Biochemist: The target is an HTH LytTR-type domain-containing protein from Paenibacillus.

Target sequence: MYVSVTRSVEGIGMESIHVDDILFLETSQSRILVHTKDGVYYVPNTLERWMRAFGSIGQQFEMVDRCSIANLNRVRRIDPVWCRLYFDDNPSEGAKPCNVARSHYRKVANKIEEIRKA

Starting nanobody, numbered sequentially along the chain: QVQLVESGGGLVQAGGSLRLSCAASGYTSSIDRMGWFRQAPGKEREGVAAMRIDSGTPLYADSVKGRFTISRDKGKNTVYLQMDSLKPEDTATYYCAALLKLGDGSYADQWGQGTQVTVSS

Structural biologist: All structures and outcomes here are computed, and none has been confirmed by experiment.

Biochemist: Take A to F at position 50, in the binder's CDR2. The starting design has no reliable pose, so A50 has no known partner. Does this weaken or strengthen predicted binding?

Structural biologist: Neither; it's steady. The placement stays uncertain with the added ring, and the starting design remains the reference.

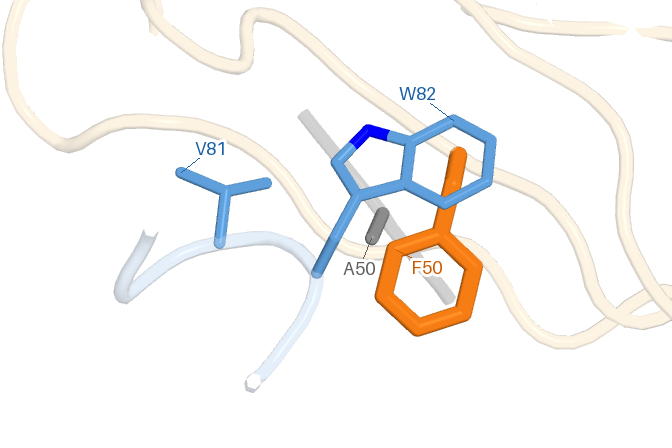
A to F at position 50 near target V81 and W82, with the old side chain gray, the new one orange and target residues blue. Here and below, any dashes link polar atoms that lie close in one sampled model; the text follows the consensus of the predictions, so the two can differ.

Biochemist: Try A to R at position 50 with S to G at 106, in CDR3, both without known partners. Is predicted binding up, down or flat?

Structural biologist: Flat. R50 rests against target V81 and W82, while G106 makes no lasting contact. R50 also approaches target R102, and repulsion may offset the packing.

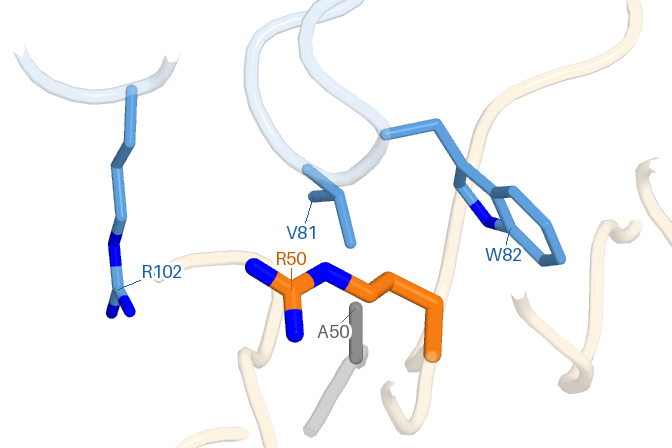
A to R at position 50, with target V81, W82 and R102.

Biochemist: Where does R to W at position 52, in CDR2, with A to E at 97, in CDR3, land relative to the still unplaced reference?

Structural biologist: Below it in the prediction. This variant has no dependable pose either, so contacts can't explain the drop.

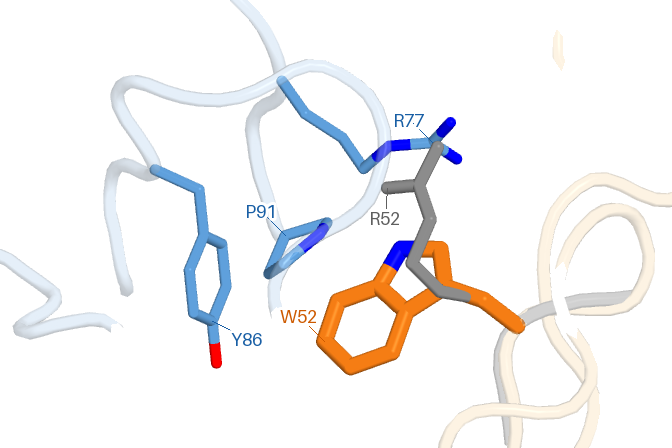
R to W at position 52, the old binder overlaid on the new pose, with target R77, Y86 and P91.

Biochemist: Would K to R at position 101, in CDR3, make a stronger or weaker candidate?

Structural biologist: Neither; the model rates it equivalent. The positive charge is preserved, and the binder's placement stays unresolved.

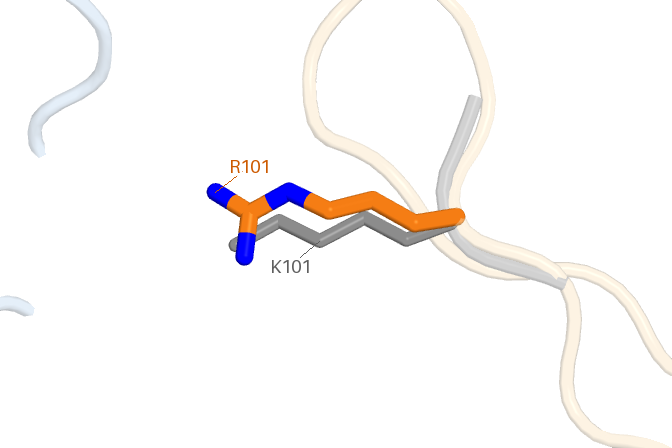
K to R at position 101, the old binder overlaid on the new pose, with no target residue close enough to draw.

Biochemist: Does R to F at position 33, in CDR1, with Y to D at 107, in CDR3, weaken or strengthen predicted binding?

Structural biologist: It holds steady. Neither position has trustworthy contacts before or after, so we learn little about their chemistry.

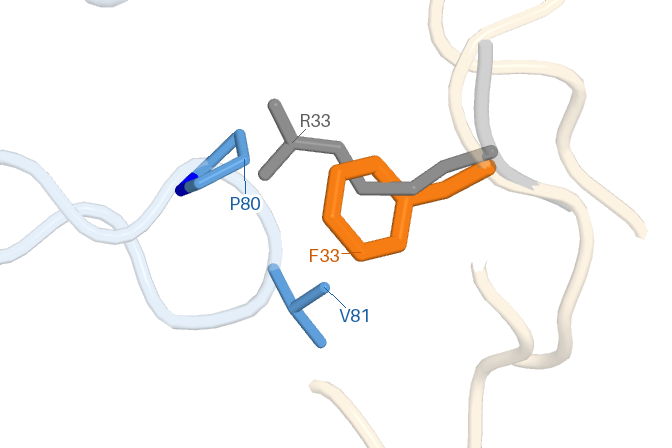
R to F at position 33, the old binder overlaid on the new pose, with target P80 and V81.

Biochemist: What about G to T at position 35, in CDR1, with L to Y at 59, in CDR2? Up, down or flat?

Structural biologist: Down, in the model. Both add bulk, but without a credible pose I can't trace the loss to either.

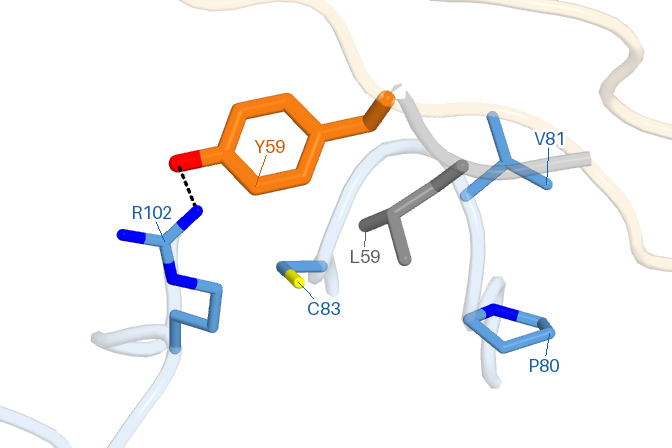
L to Y at position 59, with target P80, V81, C83 and R102.

Biochemist: Where does A to M at position 97 land? That alanine has no assigned contacts either.

Structural biologist: Above the reference in the prediction, and it takes over that role. The binder now has a defined pose, with M97 against target W82. Methionine's long, flexible, nonpolar side chain probably reaches the indole ring where alanine falls short.

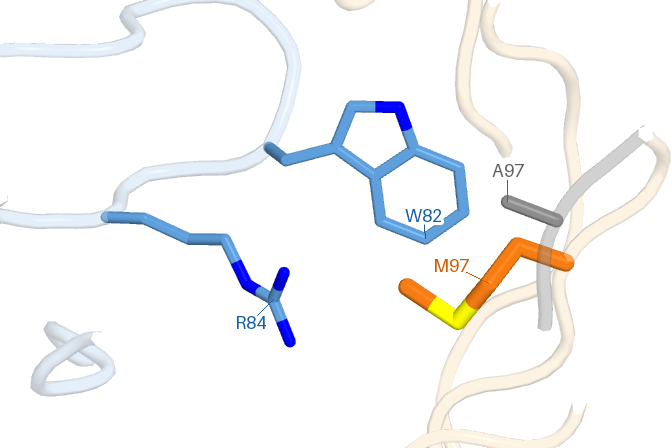
A to M at position 97, with target W82 and R84.

Biochemist: With M97 in place, consider D to Y at position 104 and D to W at 109, both in CDR3. D104 hydrogen-bonds to target S28 and lies against Q29; D109 forms a salt bridge with target R84. Stronger or weaker?

Structural biologist: Much weaker, the prediction suggests, and the pose becomes unreliable. Bulky rings probably can't replace those polar contacts, though either change could be responsible.

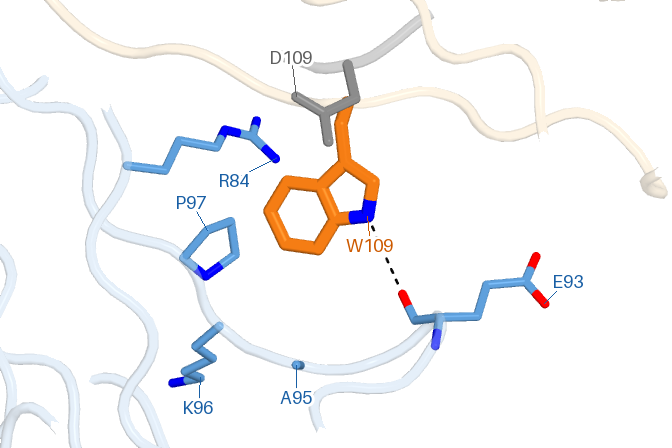
D to W at position 109, with target R84, E93, K96 and P97.

Biochemist: Take S to E at position 106 and Y to F at 107. S106 only grazes target E26, and Y107 leans on target N99. Does predicted binding weaken or strengthen?

Structural biologist: Neither, so the reference stays. E106 hydrogen-bonds to target S28, F107 keeps the N99 contact, and binder K101 leaves the vicinity of target R66. The ring seems sufficient for that packing, and the added bond brings no net gain.

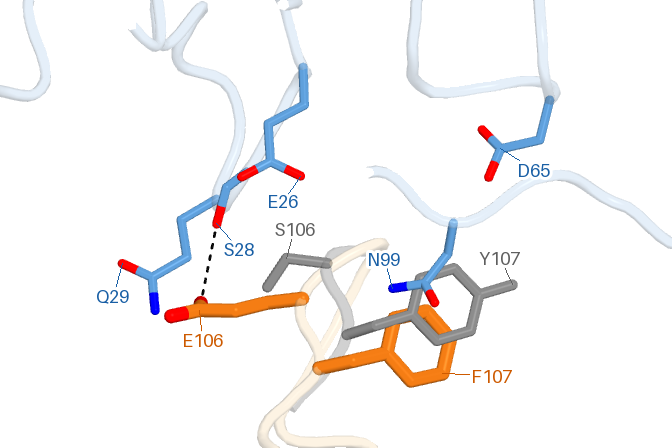
S to E at position 106 and Y to F at 107, with target E26, S28 and N99.

Biochemist: Consider R to K at position 33 with D to I at 109. R33 lies against target W82 and hydrogen-bonds to its backbone, while D109 pairs with target R84. Up, down or flat?

Structural biologist: Down, by prediction, and the pose shifts. K33 still touches W82 but loses the hydrogen bond and sits near the positive R84. I109 meets target Y86 and P97, and binder F37 meets target D79 and Y86, while binder Y107 leaves N99. The new packing apparently fails to repay the lost contacts.

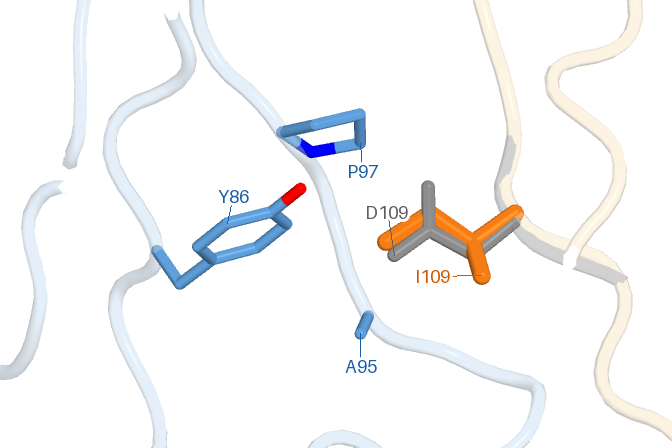
D to I at position 109, the old binder overlaid on the new pose, with target Y86, A95 and P97.

Biochemist: Where does G to N at position 35 with D to E at 104 land? G35 just brushes target W82, and D104 contacts target S28 and Q29.

Structural biologist: Far below the reference in the model, with no reliable pose. Asparagine may crowd W82, or glutamate may be too long for the S28 bond; this pair doesn't separate the two.

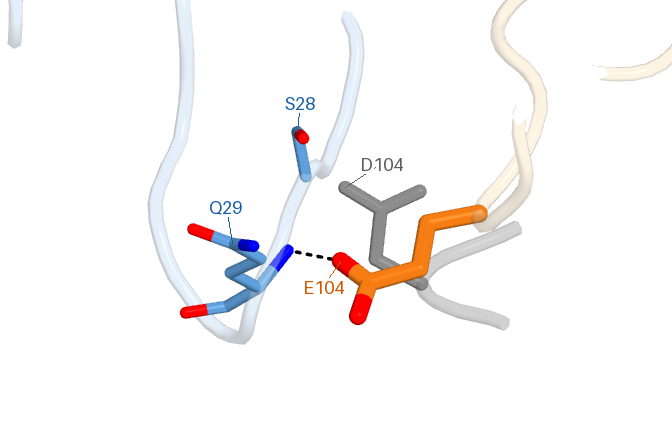
D to E at position 104, with target S28 and Q29.

Biochemist: Try R to D at position 52 with K to R at 101. R52 presses against target R102 and K101 is near target R66, both like-charge pairs. Stronger or weaker?

Structural biologist: Predicted stronger, and this becomes the reference. D52 forms a salt bridge with R102, and R101 forms one with target D65, though it remains near R66. Binder R33 gains a hydrogen bond to the backbone of target V100. Better charge matching is the likely reason. R101 alone made no difference earlier, but that design lacked a settled pose, so the credit stays shared.

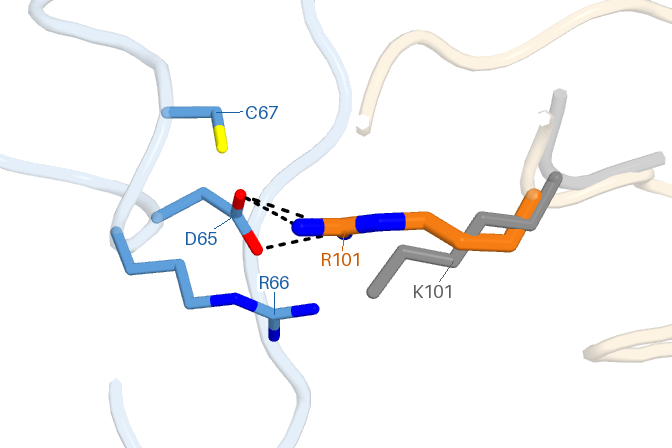
K to R at position 101, with target D65, R66 and C67.

Biochemist: From there, take R to A at position 33 and A to G at 50. R33 bonds to the backbone of target W82 and V100 and touches W82 and R102; A50 sits against target V81 and W82. Does predicted binding weaken or strengthen?

Structural biologist: It weakens sharply, and the pose is no longer trustworthy. Both changes remove atoms around W82, probably costing hydrogen bonds and close packing together.

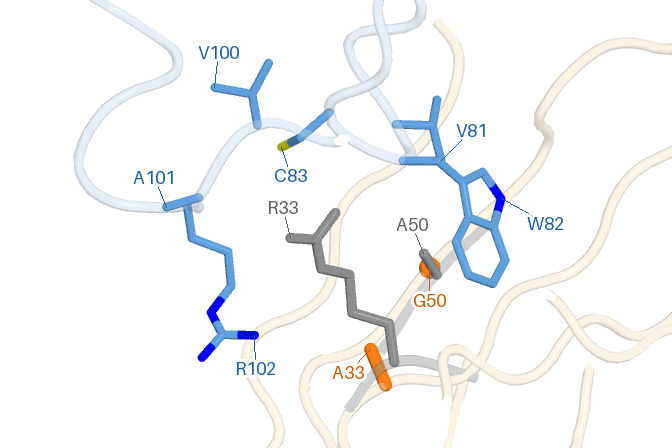
R to A at position 33 and A to G at 50, the variant overlaid on the earlier pose, with target V81, W82, V100 and R102.

Biochemist: And G to W at position 35 with A to F at 50? G35 skims target W82, and A50 contacts both it and V81. Up, down or flat?

Structural biologist: Far down in the prediction, with the placement uncertain. Two large rings probably overfill the space W82 needs. F50 alone was neutral, but in a design with no defined pose to lose.

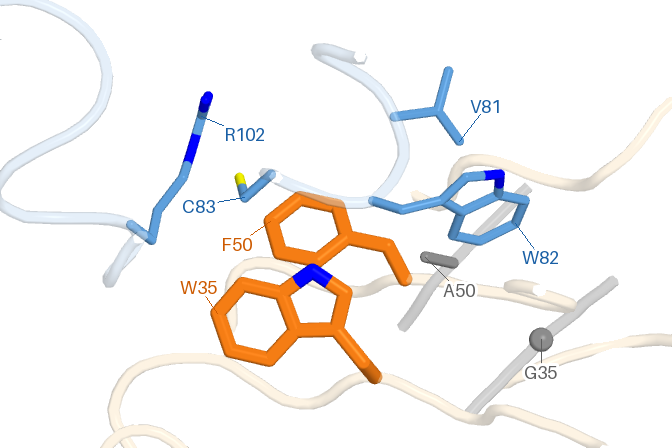
G to W at position 35 and A to F at 50, with target V81, W82 and C83.

Biochemist: Where does L to V at position 99, in CDR3, with Y to H at 107 land? Both old residues touch target N99, and Y107 now hydrogen-bonds to target D65.

Structural biologist: Below the reference, as modelled. V99 contacts target W82 instead, and H107 makes only glancing contact with target E26 and N99. Binder R101 loses its D65 salt bridge, and framework E44 leaves target P91. The smaller side chains seem to loosen CDR3's hold.

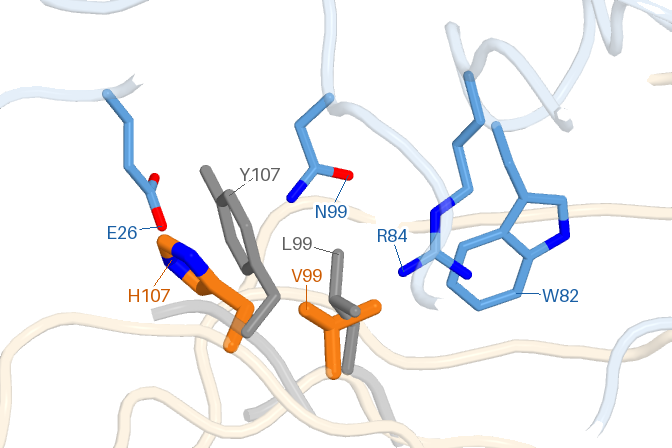
L to V at position 99 and Y to H at 107, the old binder overlaid on the new pose, with target E26, W82 and N99.

Biochemist: Take D to F at position 52 with P to T at 58, in CDR2. D52 has its salt bridge with target R102, and P58 has no consistent partner. Stronger or weaker?

Structural biologist: Stronger, the model suggests, so it becomes the reference. F52 lies against target C83 and R102, while T58 makes no lasting contact. Binder A49 gains a backbone hydrogen bond with target W82, and binder E44 and Y107 add packing on target N90 and D65, respectively. An aromatic face can pair well with arginine, which may outweigh the lost salt bridge, although replacing proline could also help by relaxing the backbone.

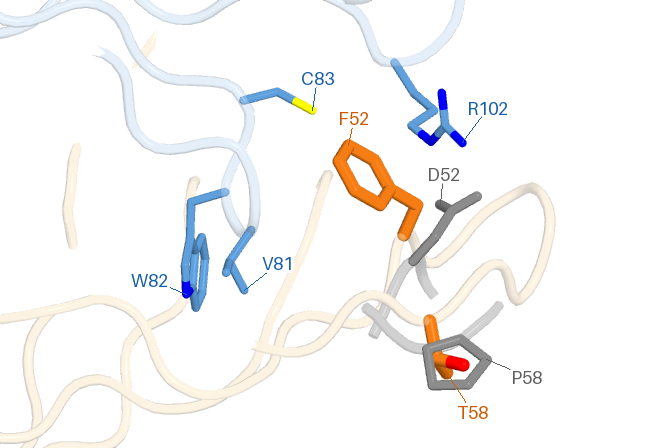
D to F at position 52 and P to T at 58, with target V81, W82, C83 and R102.

Biochemist: Which design is best overall?

Structural biologist: That one, carrying F52, T58, M97 and R101. It is predicted to be far better than the start, with a confidently modelled interface.

Final sequence: QVQLVESGGGLVQAGGSLRLSCAASGYTSSIDRMGWFRQAPGKEREGVAAMFIDSGTTLYADSVKGRFTISRDKGKNTVYLQMDSLKPEDTATYYCMALLRLGDGSYADQWGQGTQVTVSS

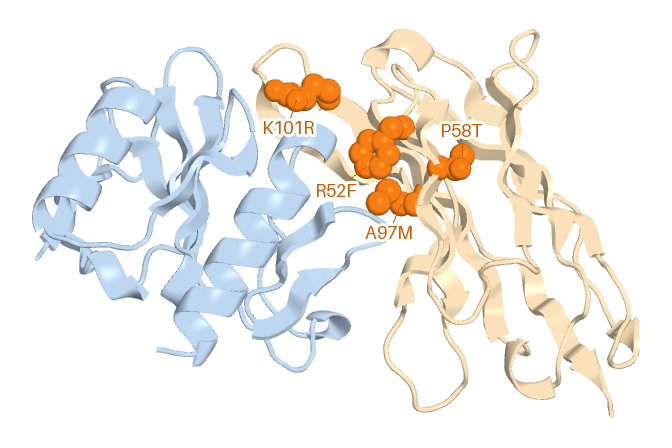
The whole final complex, with the target pale blue, the binder pale orange and side chains that differ from the start as orange spheres.

Biochemist: What does this target want from a binder?

Structural biologist: The predictions favor enclosing target W82. Binder M97 supplies nonpolar reach and is the only gain traced to a single change. F37 and A50 also pack there, while R33, W36 and A49 provide hydrogen bonds. Beside target R102 they favor phenylalanine at 52, or less strongly aspartate, over the original arginine.

Around that core, they favor binder R101 and Y107 against target D65, L99 and Y107 against target N99, and aspartates at 104 and 109 for target S28 and R84. Framework E44 adds hydrogen bonds to target S92.

They argue against enlarging G35, stripping the side chains at 33 and 50, shrinking 99 and 107, or replacing those two aspartates. These cautions all come from paired changes, so each is less certain for an individual position.